Student: The target is a DUF1871 family protein from Paenibacillus, and the binder is a nanobody directed at a site made of helices and loops.

Target sequence: MRESFTNCESDAMACSRLFYPHIKEAVDLWDPIGLLSLGAPSDEYDSLSLHITLLYAKRPEPDGMAAQLERYMEEQFGLGPAVMPRDRGEAWTRSIRTFCRHLLEDERLFERYEHWRLHHGRCHTTEVC

Starting nanobody: EVQLLESGGGEVQPGGSLRLSCAASGFDFDEAFWSWYRQAPGKQREWVSTILPNGSSVYAESVKGRFTISRDNAKNTLYLQMSSLRAEDTAVYYCARRDLGGPGGDDDDDDLVWGQGTLVTVKP

Predicted starting complex, target first:
Amino acid sequence: MRESFTNCESDAMACSRLFYPHIKEAVDLWDPIGLLSLGAPSDEYDSLSLHITLLYAKRPEPDGMAAQLERYMEEQFGLGPAVMPRDRGEAWTRSIRTFCRHLLEDERLFERYEHWRLHHGRCHTTEVC
Amino acid sequence: EVQLLESGGGEVQPGGSLRLSCAASGFDFDEAFWSWYRQAPGKQREWVSTILPNGSSVYAESVKGRFTISRDNAKNTLYLQMSSLRAEDTAVYYCARRDLGGPGGDDDDDDLVWGQGTLVTVKP
């Protein structure tokens, strides 16, 4: 009998359980706005980390992920090339692109993605466990 | 010429409230990170709060829930509303401006512009 009720939570919640701790660690080390180095609390990037977790779970191309993340940063923090001098805007975009590429190339994280994908594919009701 | 002028400091009893102001001139107010720092006697200057260009705000753990940073772009003024004040909040408070650009973490002091400071004293 397949699990028709699927106790499955949304894909976002499943991603939080499998990828989030690793991605949060990576985001905090990246410190894209410098807030943690200033002394902000360690949870300051948690919403950003969750968003990046959701982007990562779709396994987008690196440039596509970077474009979506750049848009998110603009919408959520007001930060992007439009409010920066040209050279700083270019460095900003490059930092985001480099981060996304490094995340998508991380082999330990990819192994977790493959595990998640296999379990997700076993459920007719889109269950993720 | 860039100038930052803090005001609003003074003496207050524990549990009291104050609002600090920082008048800014000489640049576009909404194209920078705006921050409050404080320096207690005999201690290093510490970060208190930052407001981002879109108005969202970030706080040091020691002040979260008690202090509120805000700005009025029409008046080119940054504010810090302080409440539930404690003796350990006694310090000279400074506003600071940092240009937008690249991630922090590197020592990039040439982006910071500081005010002269305003003294807050919380009496026992």

How do they meet?

Tutor: All structures and binding effects here are predictions, not measurements. Numbering runs sequentially along each chain, not by an antibody scheme. The binder's CDR2 lies against target L35, E44 and Q76 to L79, while CDR3 reaches target P32, V83, M84 and R88. Binder F33 rests on target I33 and L79, and framework W47 covers target L38 to A40.

Student: Would the binder substitution D30->S likely compromise its hold on the target?

Tutor: Unlikely; the predicted hold stays about the same. Neither side chain makes lasting contact from this CDR1 position, although binder D99 loses its salt bridge to target R88. The starting design remains the reference, meaning the best so far, on which each new design is built.

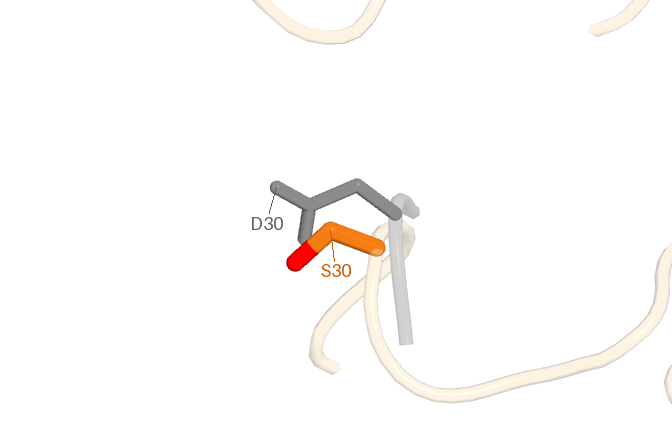
D30->S is shown with the old side chain gray and the new one orange; target residues, blue in close-ups, are too distant to appear. Throughout, dashed lines are the polar contacts of just the one model drawn; the description keeps to bonds found in a majority of the models.

Student: Does G104->H improve complementarity at the interface?

Tutor: No, predicted binding is essentially unchanged. In CDR3, glycine only grazes target D31 to I33, whereas histidine lies against D31 and G34 and hydrogen-bonds to the D31 backbone. Binder L100 loses its backbone hydrogen bond to target R88, which may cancel the gain. The reference stands.

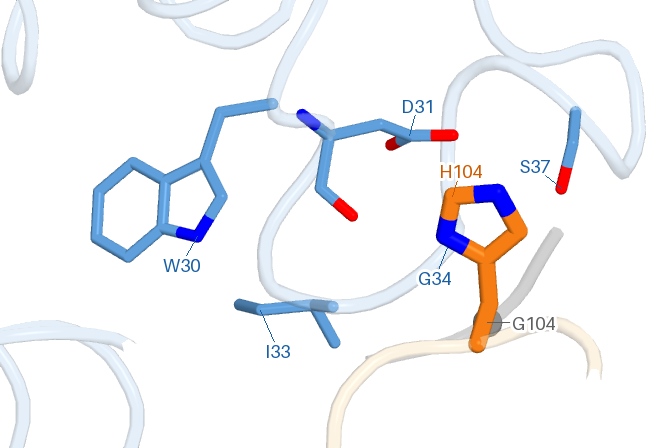
G104->H is shown with target W30, D31, I33, G34 and S37.

Student: Is binding preserved, improved or reduced following S56->K?

Tutor: Improved, in the prediction. Serine in CDR2 hardly reaches target Q76, while lysine rests on target F77, probably laying its long hydrocarbon stem against the ring. This design becomes the reference despite losing the salt bridge from binder D99 to target R88.

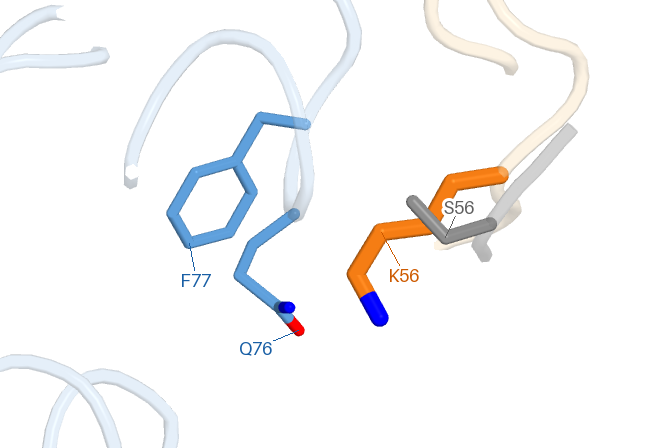
S56->K is shown beside target Q76 and F77.

Student: Which word fits binding after N54->D/V58->L/D107->S: stronger or weaker?

Tutor: Weaker, by a large predicted margin. In the reference, binder N54 contacts target F77 and G78, V58 contacts target L35 and E44, and D107 in CDR3 has no stable partner. The variant cannot be placed reliably, so its contacts are unknown. A new negative charge beside the target loop might be costly, but no single substitution can be blamed. None is kept.

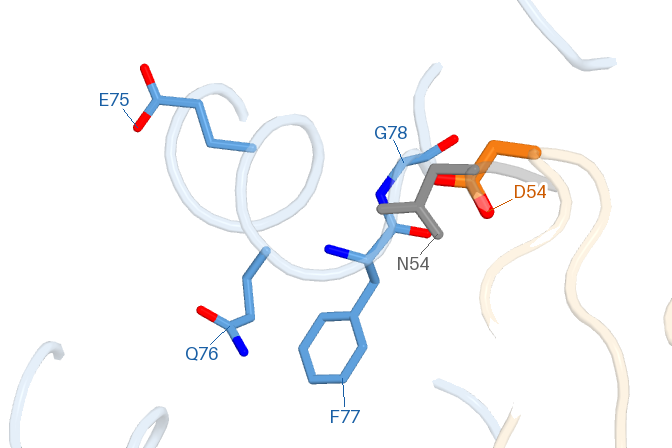
N54->D is shown with target E75, Q76, F77 and G78.

Student: Does the L52->V design bind more tightly or more loosely than the reference?

Tutor: More loosely, as modelled. Leucine in CDR2 sits against target F77, and the shorter valine scarcely reaches it. The lost hydrophobic contact is the likely cost, so L52 stays.

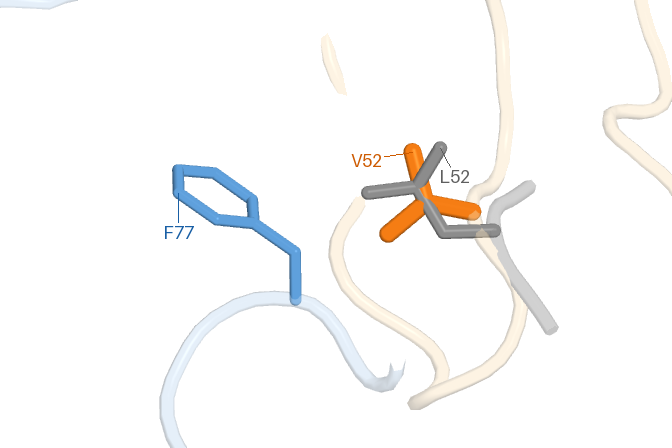
L52->V is shown next to target F77.

Student: In the computational model, does V58->F tighten or loosen the complex?

Tutor: It tightens the modelled complex. Phenylalanine keeps valine's contacts with target L35 and E44 and also reaches F77, suggesting that the larger ring fills space between CDR2 and the target. Binder D99 regains its salt bridge to target R88, while binder P53 loses its packing against target L79. This is the new reference.

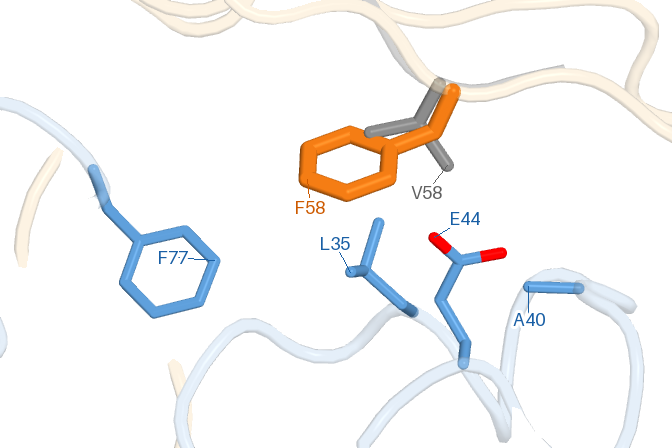
V58->F is shown among target L35, A40, E44 and F77.

Student: Is D28->T likely to compromise the binder's hold?

Tutor: No, the expected hold is much the same. Neither aspartate nor threonine engages the target steadily from this CDR1 position, and the reference keeps D28.

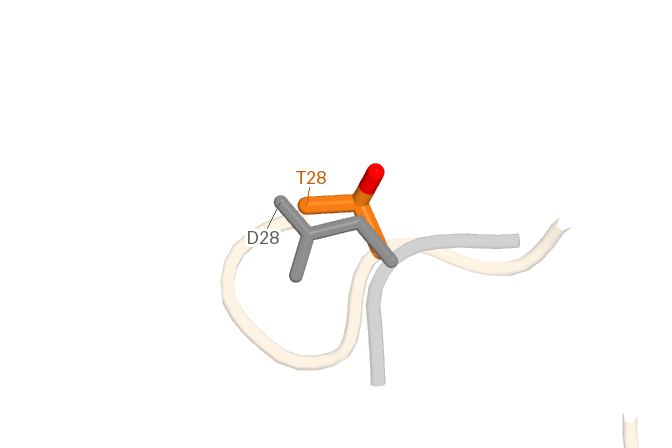
D28->T is shown with no target residue near enough to draw.

Student: Does G104->P make the interface more complementary?

Tutor: No, computed binding is about equal. Proline meets target I33 where glycine has no lasting contact, and the backbone of binder G101 gains a hydrogen bond to target R88. Losing the salt bridge from binder D99 to that arginine may offset both. G104 stays.

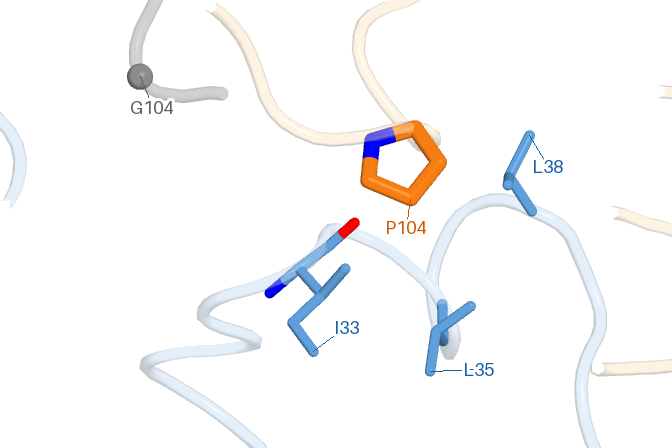
G104->P is shown with target I33, L35 and L38, with the old binder laid onto the new pose.

Student: Does L100->V preserve, improve or reduce binding?

Tutor: It preserves predicted binding. Leucine in CDR3 leans on target V83, whereas valine touches L79 and M84 instead. That looks like an even trade of hydrophobic contacts, and the reference is unchanged.

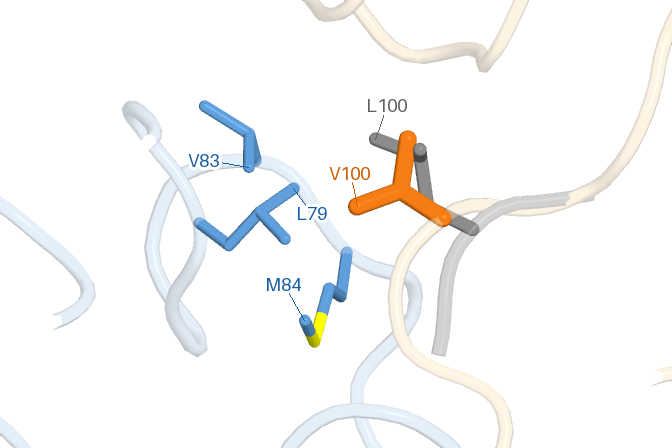
L100->V is shown with target L79, V83 and M84.

Student: Pick the word for binding with E31->H/G102->L/D108->L: stronger or weaker?

Tutor: Stronger, the model predicts. In CDR1, H31 settles against target V83, which glutamate only brushes. In CDR3, G102 merely skims target R88, but L102 contacts target I33 and W92; L108 finds target L38, where aspartate has no steady partner. Binder D99 also gains a backbone hydrogen bond to target R88. Covering more nonpolar surface plausibly helps, though the credit cannot be divided. All three enter the reference.

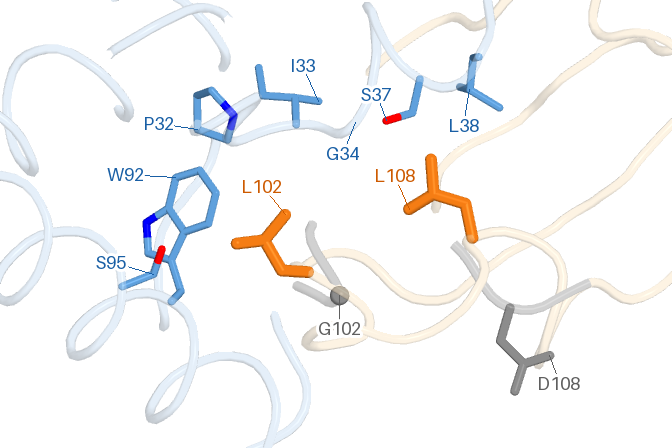
G102->L/D108->L is shown with target residues including I33, L38, W92 and S95.

Student: Does H31->N/G101->Y/L108->I bind more tightly or more loosely than that reference?

Tutor: More loosely, by prediction. N31 largely gives up histidine's contact with target V83, and Y101 loses glycine's backbone hydrogen bond to target R88 without finding another partner. I108 keeps target L38 and adds G34. Elsewhere, binder E61 leaves target P41, binder K64 loses its salt bridge to target E44, and binder D99 its backbone bond to target R88. The cause cannot be isolated, and all three are dropped.

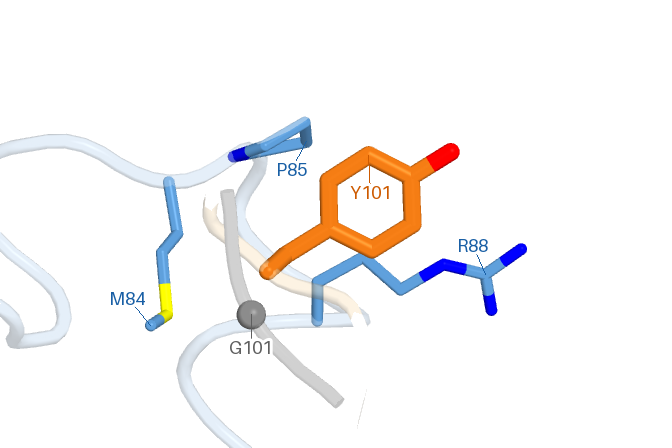
G101->Y is shown near target M84, P85 and R88.

Student: In the model, does D99->E tighten or loosen the complex?

Tutor: It tightens the computed complex. Aspartate in CDR3 touches target P85 and R88, with a backbone hydrogen bond to the latter; glutamate retains only the packing against R88. Binder L102 gains target A91, while binder L100 loses target L79. These contacts do not readily explain the improvement, but E99 joins the reference.

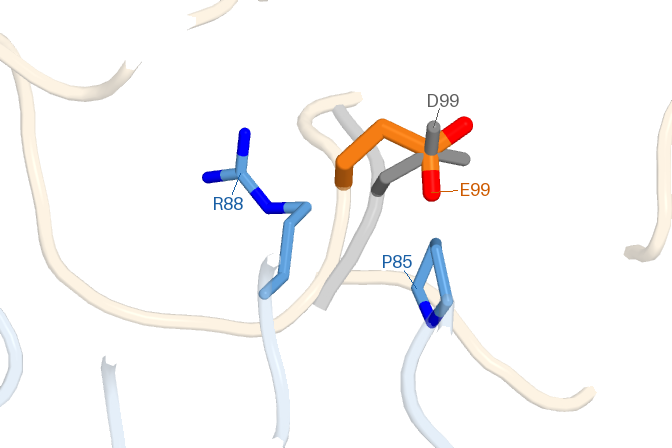
D99->E is shown with target P85 and R88.

Student: Would G101->N likely compromise the hold on the target?

Tutor: Yes, the predicted hold is far weaker. Glycine lightly touches target P32, M84, R88 and W92; asparagine brushes P32, I33, G34 and L38 as the binder shifts position. Binder H31 and F33 lose target V83 and I33 respectively, and binder N54 moves its hydrogen bond from the backbone of target Q76 to that of F77. New contacts from binder L52 to target L79 and binder E61 to target G39 apparently do not compensate. CDR3 may need glycine's small size or flexibility here, and G101 stays.

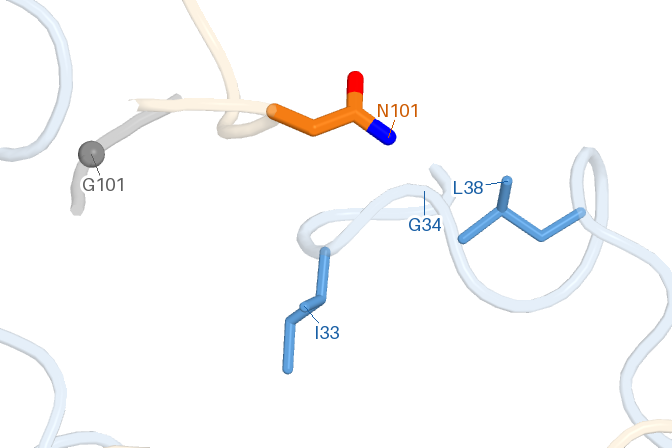
G101->N is shown with target I33, G34 and L38, with the old binder laid onto the new pose.

Student: Does L100->V improve complementarity in the present reference?

Tutor: No, predicted binding worsens. Leucine contacts target V83 and makes a backbone hydrogen bond to R88. Valine touches target L79, V83 and M84 but lacks that bond, while binder N54 gains one to the backbone of target F77. The same substitution is neutral in the earlier setting, where leucine has no such bond to lose, which may explain the difference. L100 is retained.

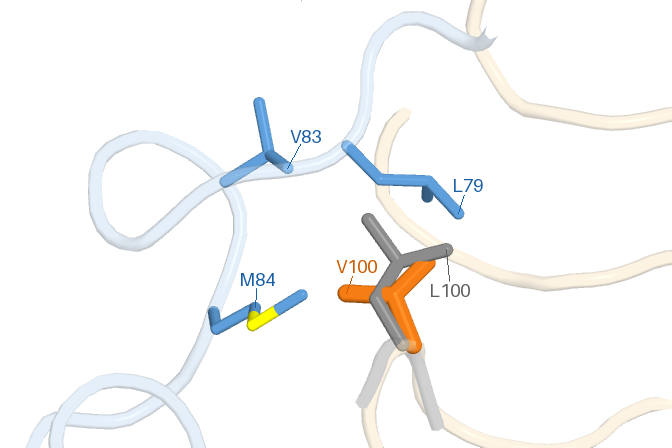
L100->V is shown against target L79, V83 and M84.

Student: Following P53->F, is binding preserved, improved or reduced?

Tutor: Reduced, as computed. Proline in CDR2 just grazes target F77 to L79, while phenylalanine reaches V83, and binder P103 gains target A91, W92 and S95. However, binder N54 and R98 lose their hydrogen bonds to the backbones of target Q76 and I33, and binder L102 leaves target W92. The bulky ring seems to disturb both loops, so P53 remains.

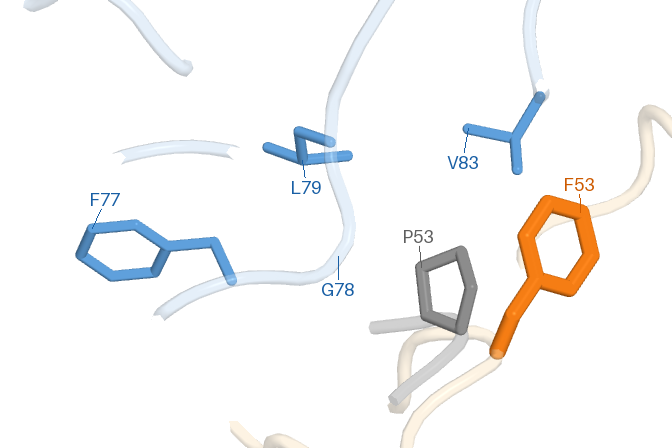
P53->F is shown with target F77, G78, L79 and V83.

Student: Stronger or weaker: which describes binding with K56->Y?

Tutor: Much weaker, in the prediction. Tyrosine keeps lysine's contact with target F77 and adds Q76. Farther away, binder L102 loses target W92 and S95 and binder P103 loses target I33, although binder L100 gains target L79 and binder G104 bonds to the backbone of target D31. The local contacts do not explain so large a drop; the rearranged CDR3 or the lost positive charge might. K56 is kept.

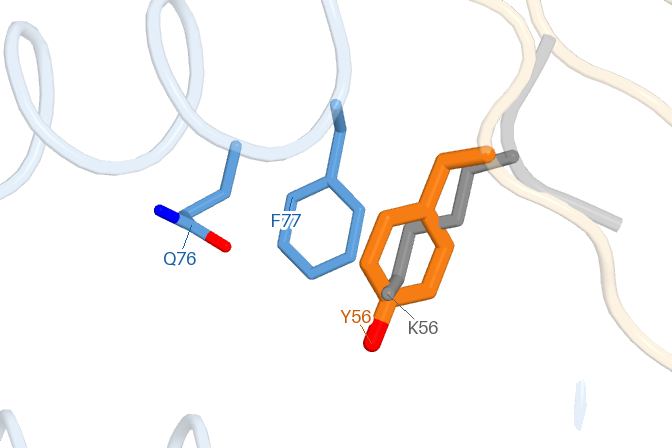
K56->Y is shown beside target Q76 and F77.

Student: Which design is best overall?

Tutor: The one carrying E31->H/S56->K/V58->F/D99->E/G102->L/D108->L. Its interface is modelled with confidence, and it is predicted to bind far better than the start.

Final nanobody: EVQLLESGGGEVQPGGSLRLSCAASGFDFDHAFWSWYRQAPGKQREWVSTILPNGKSFYAESVKGRFTISRDNAKNTLYLQMSSLRAEDTAVYYCARRELGLPGGDDLDDDLVWGQGTLVTVKP

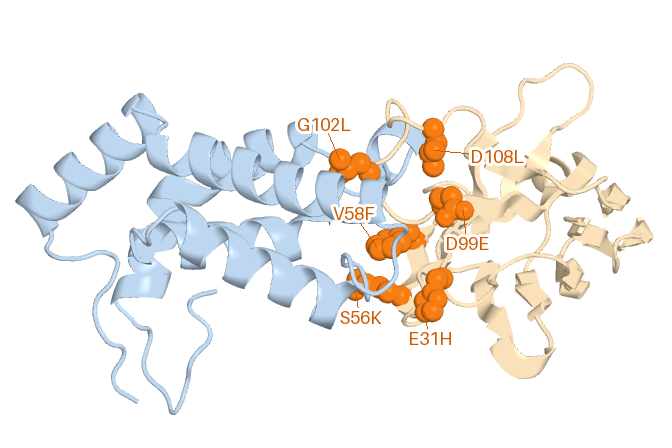
The final complex is shown with the target pale blue, the binder pale orange and the side chains that differ from the start as orange spheres.

Student: What does this target want from a binder?

Tutor: The predictions favor surrounding target F77 with CDR2 side chains long enough to reach it: leucine at 52, lysine at 56 and phenylalanine at 58, with N54 hydrogen-bonding to the backbone of target Q76. The binder's aromatic F33, Y37 and W47 cover nonpolar surface around target I33, L38 and L79, and binder K64 pairs with target E44.

In CDR3, they favor holding target R88 through packing from E99, a salt bridge from D111 and backbone hydrogen bonds from L100 and L102. Those leucines also cover target V83 and W92, though L102 is supported only as part of a group with H31 and L108.

They disfavor shortening binder L52 or, in the final setting, L100, as well as replacing G101 or placing bulky rings at 53 and 56. The substitutions at 28, 30 and 104 make little difference. An added contact is best judged alongside what the rest of the interface gives up for it.